A phenylalanine projects from one helix of the target, a DUF5625 domain-containing protein from Methylococcales, and a 71-residue minibinder settles around it while also reaching nearby strands and loops. All structures and binding effects here are computed rather than measured, so they may be mistaken.

Target sequence: MAMLTVEIAMQQVFNQRIQRVLNKNVLMLWGLFMYLTGCSSFNNTIIKMPIALHQAGSVTEADFNIAQDDRITLRLRFFVNDQGHRDRLLFFLDSPEKNKISVPLKIQITQHIGSKNVSILERIYSVPGLFGIAENFFDIKIDDLTIKSGKYRIRLETIEEFPELSDTKVEFGVYYIRPPIM

Starting binder: DEDRKFLKNILSIMNYTDKNGFIDFDYLKYKAKSEKEYEYLKELAKFVANIFYKSKEEYKELKEQIEKVLA

Predicted structure:
Amino acid sequence: MAMLTVEIAMQQVFNQRIQRVLNKNVLMLWGLFMYLTGCSSFNNTIIKMPIALHQAGSVTEADFNIAQDDRITLRLRFFVNDQGHRDRLLFFLDSPEKNKISVPLKIQITQHIGSKNVSILERIYSVPGLFGIAENFFDIKIDDLTIKSGKYRIRLETIEEFPELSDTKVEFGVYYIRPPIM
Amino acid sequence: DEDRKFLKNILSIMNYTDKNGFIDFDYLKYKAKSEKEYEYLKELAKFVANIFYKSKEEYKELKEQIEKVLA
Repeated sequence: MAMLTVEIAMQQVFNQRIQRVLNKNVLMLWGLFMYLTGCSSFNNTIIKMPIALHQAGSVTEADFNIAQDDRITLRLRFFVNDQGHRDRLLFFLDSPEKNKISVPLKIQITQHIGSKNVSILERIYSVPGLFGIAENFFDIKIDDLTIKSGKYRIRLETIEEFPELSDTKVEFGVYYIRPPIM
Repeated sequence: DEDRKFLKNILSIMNYTDKNGFIDFDYLKYKAKSEKEYEYLKELAKFVANIFYKSKEEYKELKEQIEKVLA
């Protein structure tokens, strides 16, 4: 509740400043030019898979390949349903330490080298704070990794039950880290 | 001046979002010159994203107004 109140107050401050600055410049026009925005699709995705983050003990696994030594990022994507859900979700994600929200997620990555499987990551993460914002989703960055070319398997396991997220579509993704489109 | 910088920051966030489909905090961290500015830009990004979610029409009108002021 305190964090939501602060967010509302900050939005009001920004809105008041925008109005003051725009009013100084006597803005009266709007362009009727319809400029169709193309959704830019940046295909740096290695894996995207649904995850039942609200259920304890849910397991999701996938294989993936890395063509050459690279950097990758592990992320969660929380999809927004409506304004009330958006406000609640933002409250949970923006400051998890302040809101005492800890969503544990076990992640294991193994590399297949010949006949051997070598563990390169095995860690329980506490889902961290907000990393990215879009119209219809919020992104959380779990971790960034330097990774060698090869064949890999990733295994995700949820640990605790979170009924608060039962109405929330959550997607786990592995992406190449690439410069954004400027 | 400070008002133009404020509007330029908003427009930068809007342009990034329109091209990439979202705003990420790594971009804001790269853009920021201090930890304080980074925290400020994060709050600004939440504000911009909330406008876009509430009304795409308001978002477009605001962007056009800012572009005219900065032209």

Each mutant is compared with the parent sequence, meaning the best design so far.

Problem: How would D3E change the interaction with the target?

Solution: It is predicted to weaken it. In the binder's first helix, D3 forms salt bridges with target R17 and K24 and rests against V21. The mutant cannot be placed reliably. Glutamate keeps the charge, so its extra length may be the difficulty.

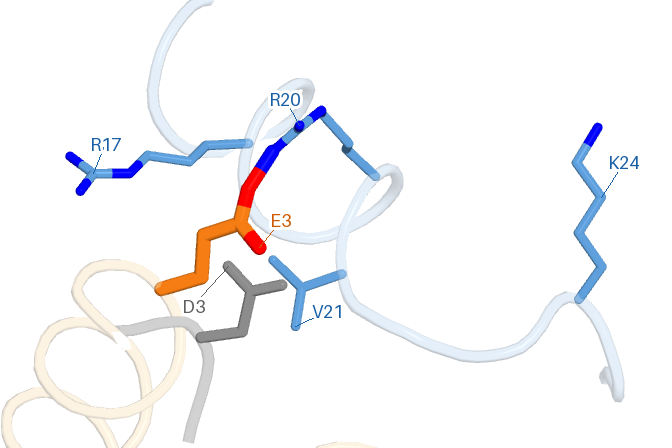
D3E near target R17, V21 and K24, with the old side chain gray, the new one orange and target residues blue. Here and below, any dashes link polar atoms that lie close in one sampled model; the text counts only contacts that most of the models share.

Problem: Is F22H together with F47L harmful or helpful?

Solution: Harmful, the prediction suggests. Binder loop residue F22 touches target A134, while F47, in the third helix, lies against target Q11, F14, N15 and I18. No dependable pose emerges. Shrinking F47 could leave a gap, but neither edit can be blamed alone.

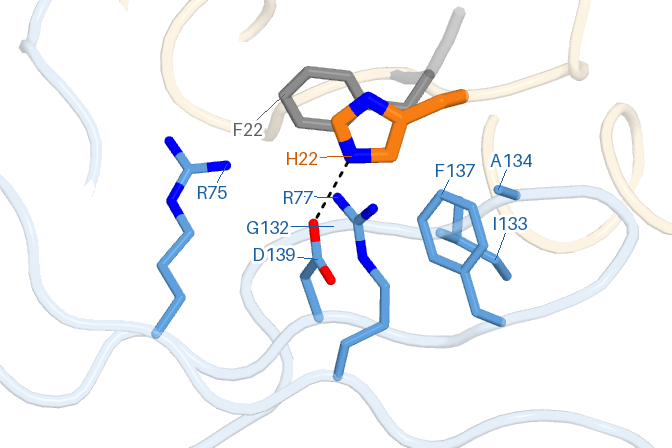
F22H near target I133, A134 and F137.

Problem: Does the V69Q mutant lose affinity for the target?

Solution: No, predicted affinity is about the same. In the binder's last helix, V69 touches target N25 and L27, whereas glutamine meets target L22. Binder Q65 loses its contact with L22, and D3 its bridge to target K24. This edge seems tolerant, but the parent stays.

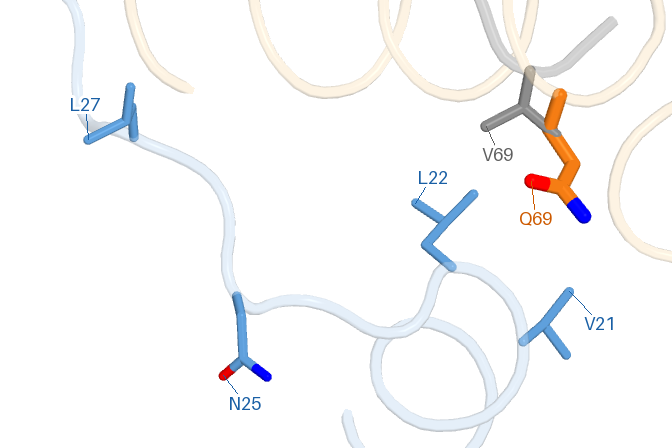
V69Q near target L22, N25 and L27.

Problem: What would you expect if K19E were applied to the binder?

Solution: Expect weaker binding, likely. K19, in the first helix, lies along target I181 and M182 and hydrogen-bonds to the M182 backbone. The mutant's placement is uncertain. Glutamate is shorter and cannot donate that bond, which may explain the loss.

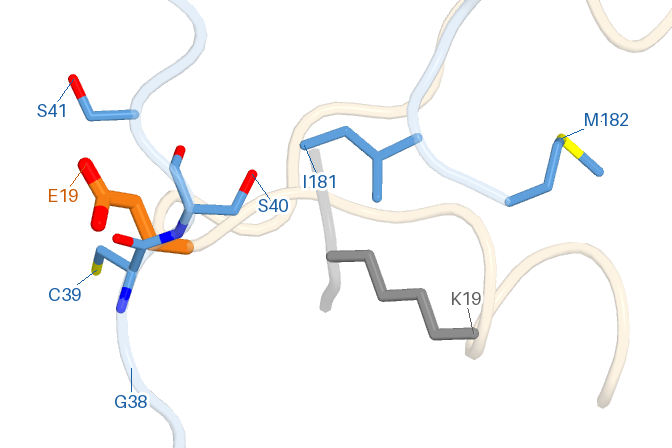
K19E overlaid on the parent's pose, near target I181 and M182.

Problem: How would Y53V change the interaction?

Solution: It would weaken it, as modelled. From the third helix, Y53 nestles among target V80, D82, Q83 and R86 and hydrogen-bonds to the D82 backbone. No convincing complex is found for valine, which probably misses both the ring's reach and its hydroxyl.

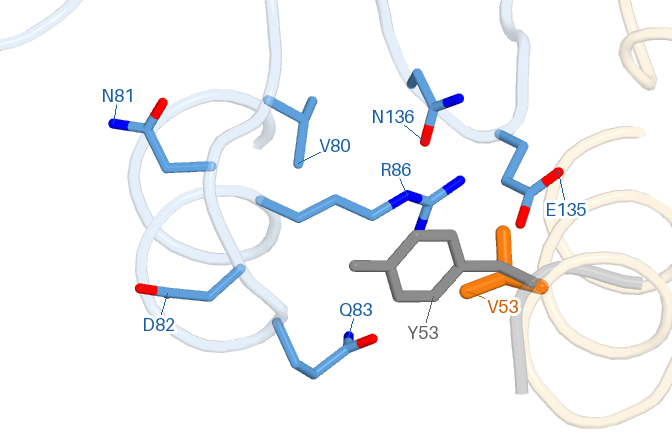
Y53V near target V80, D82, Q83 and R86.

Problem: Is Y16P combined with L62Q harmful or helpful?

Solution: Harmful to predicted binding. Binder Y16 covers target P180 and M182, and L62, in the last helix, meets target I18. The mutant has no trustworthy pose. Proline may distort the first helix, and glutamine brings polarity to a greasy contact; either could be responsible.

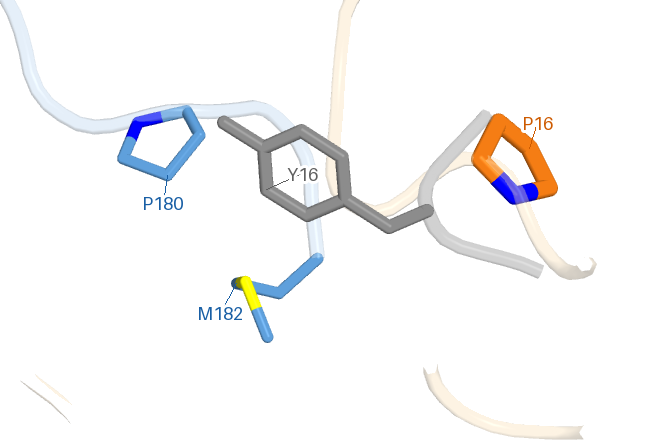
Y16P overlaid on the parent's pose, near target P180 and M182.

Problem: Does the F52L mutant lose affinity?

Solution: No, it gains predicted affinity. Phenylalanine and leucine both lean on target E135 from the third helix, so the contacts do not explain the gain. Perhaps an aliphatic side chain sits more comfortably beside that glutamate. F52L joins the parent sequence.

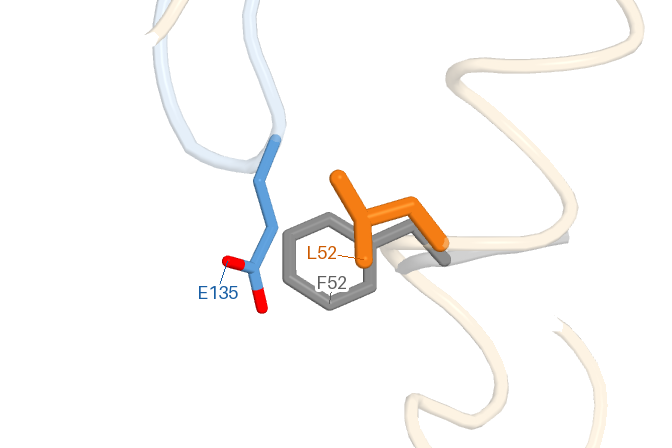
F52L beside target E135.

Problem: What would you expect from Y16L?

Solution: Expect weaker binding, probably. Tyrosine spans target P180 and M182, but leucine keeps only M182. Binder Y27 shifts from M182 to P180, binder K54 meets target Q83, and binder I23 loses its packing against target I133. The broad ring may help seat this part of the interface.

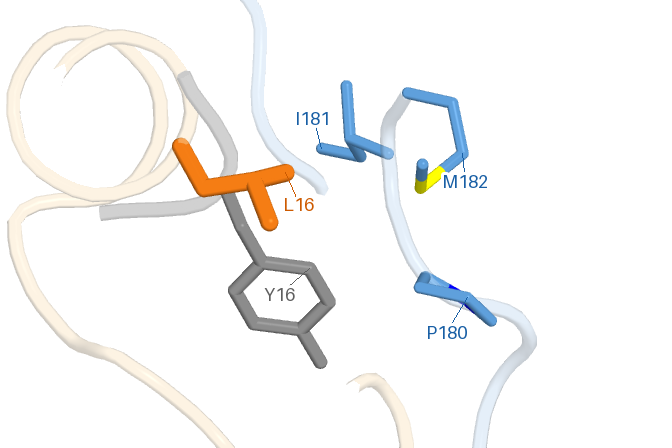
Y16L near target P180, I181 and M182.

Problem: How would F22D with F25W change the interaction?

Solution: It is predicted to weaken it greatly. Binder F22 touches target A134 and F137. Binder F25, in the second helix, contacts target L130, F131 and I133, pairing backbones with F131. The mutant finds no reliable pose. Charge on a nonpolar patch, an oversized ring, or both may be at fault.

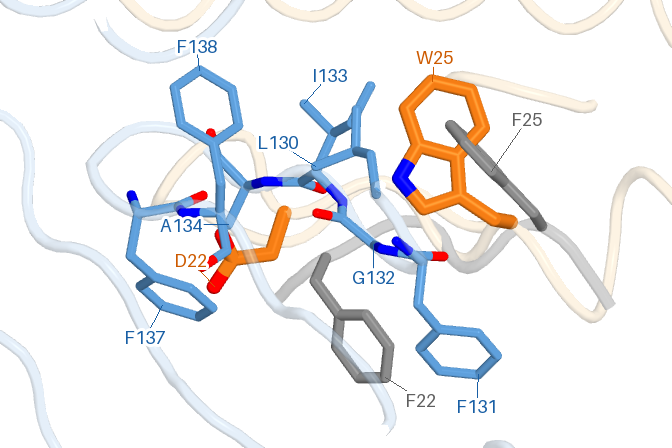
F22D and F25W overlaid on the parent's pose, near target L130, F131, I133, A134 and F137.

Problem: Is N20V harmful or helpful?

Solution: Neither, going by the prediction. At the end of the first helix, N20 touches target P180 and I181 and hydrogen-bonds to the I181 backbone. Valine makes no lasting contact, so these interactions seem dispensable. The parent is retained.

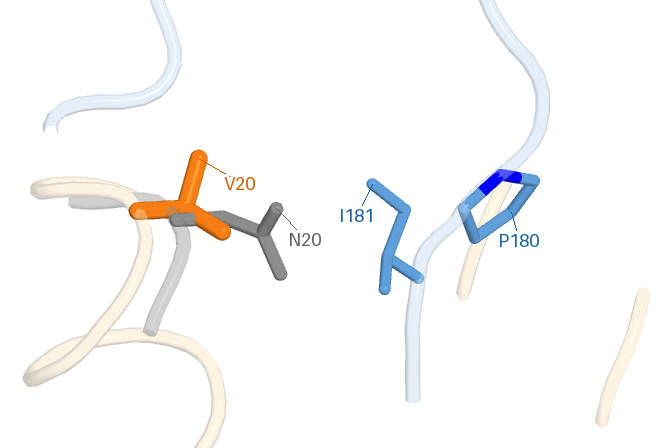
N20V near target P180 and I181.

Problem: Does the A49K mutant lose affinity?

Solution: Yes, much of its predicted affinity is lost. A49, in the third helix, sits against target I133, and the lysine mutant cannot be positioned with confidence. A long, charged side chain probably has no room there.

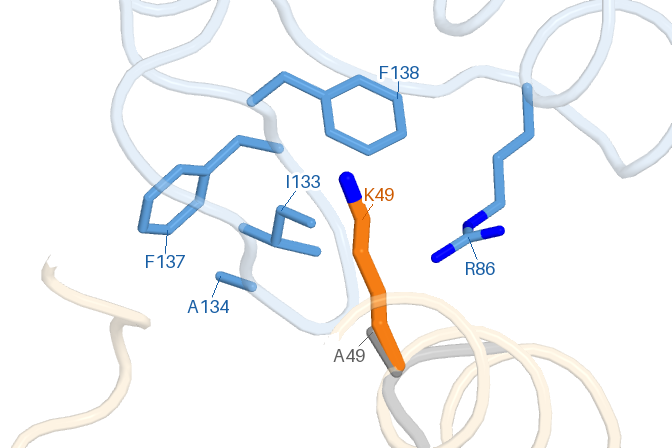
A49K overlaid on the parent's pose, near target R86, I133 and A134.

Problem: What would you expect from Y53L?

Solution: Expect much weaker binding, in all likelihood. In this parent, Y53 also reaches target E135 and hydrogen-bonds to the backbones of both D82 and Q83. Leucine, like valine, leaves the pose unresolved, suggesting that hydrophobicity alone cannot replace tyrosine.

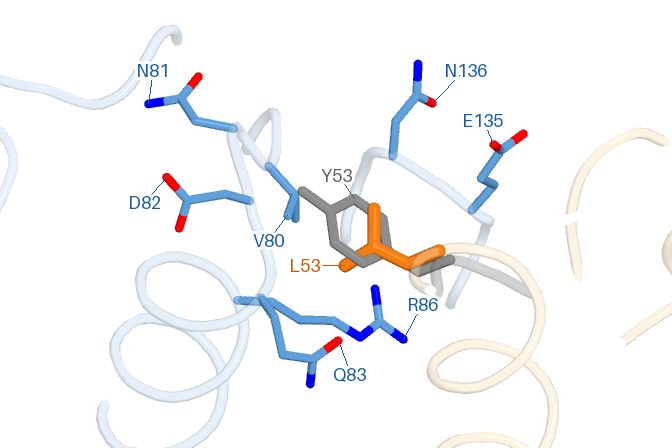
Y53L near target V80, D82, Q83, R86 and E135.

Problem: How would K68A with A71Q change the interaction?

Solution: It would strengthen it, by the calculation. In the last helix, K68 only grazes target W30, and alanine makes no steady contact. Neither does the binder's terminal residue 71, before or after. The contacts offer no explanation, and the credit cannot be divided. Both edits enter the parent sequence.

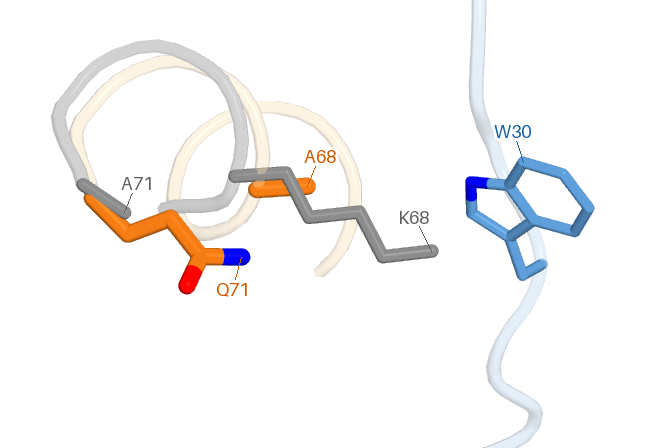
K68A and A71Q, shown with target W30.

Problem: Is K42R harmful or helpful?

Solution: Helpful, according to the prediction. K42, in the third helix, has no steady partner on the target, but arginine forms a salt bridge with target D94. Binder F6 also gains contact with target F14. Arginine's longer reach and broad charged tip plausibly suit the aspartate. The edit is carried forward.

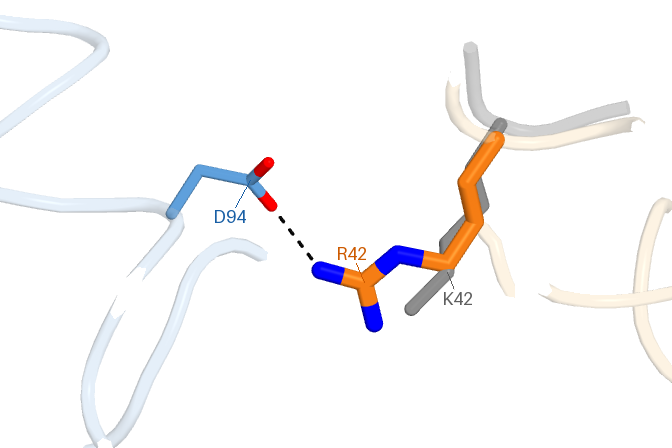
K42R beside target D94.

Problem: Does the F22M mutant lose affinity?

Solution: No, its computed affinity rises. In this parent, binder F22 touches only target A134, while methionine also reaches F131, G132 and D139. The contact between binder F6 and target F14 disappears. A flexible, nonpolar side chain may follow this strand better than a rigid ring. The edit is kept.

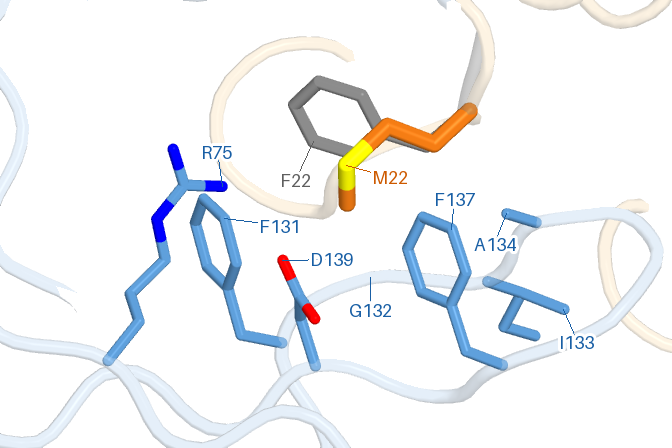
F22M near target F131, G132, A134 and D139.

The best design overall carries F22M, K42R, F52L, K68A and A71Q. It is predicted to bind far better than the start, with a confidently modelled interface.

Final binder: DEDRKFLKNILSIMNYTDKNGMIDFDYLKYKAKSEKEYEYLRELAKFVANILYKSKEEYKELKEQIEAVLQ

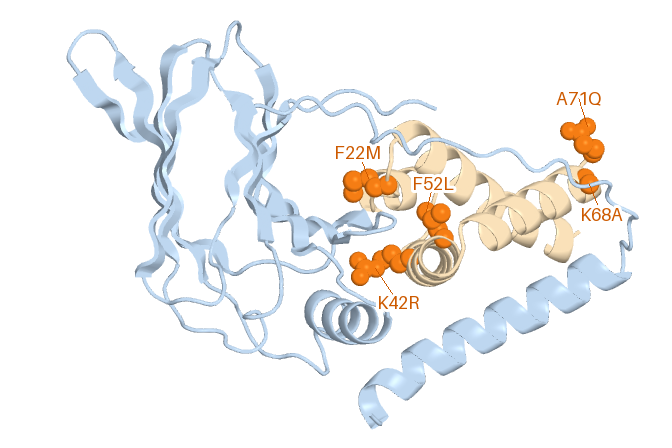
The final complex, with the target pale blue, the binder pale orange and side chains that differ from the start as orange spheres.

The predictions favor a binder that covers the target's F14 and I18 with nonpolar side chains, here F6, I10, Y40, L44, F47 and L62, though none was tested alone. Along the target strand from F131 to I133, they favor keeping the backbone pairing of binder I23 and F25, with flexible methionine at 22 and small alanine at 49. Binder position 53 appears to need tyrosine's ring and hydroxyl, while leucine suits 52. The target's P180 to M182 tail is best matched by tyrosine at 16 and lysine at 19. Charge pairing comes from binder D3 facing target K24, and binder R42 and K46 facing target D94.

The predictions argue against lengthening binder D3, reversing the charge at 19, putting lysine at 49, or trading the tyrosines at 16 and 53 for aliphatic residues. Binder positions 20 and 69 look more forgiving.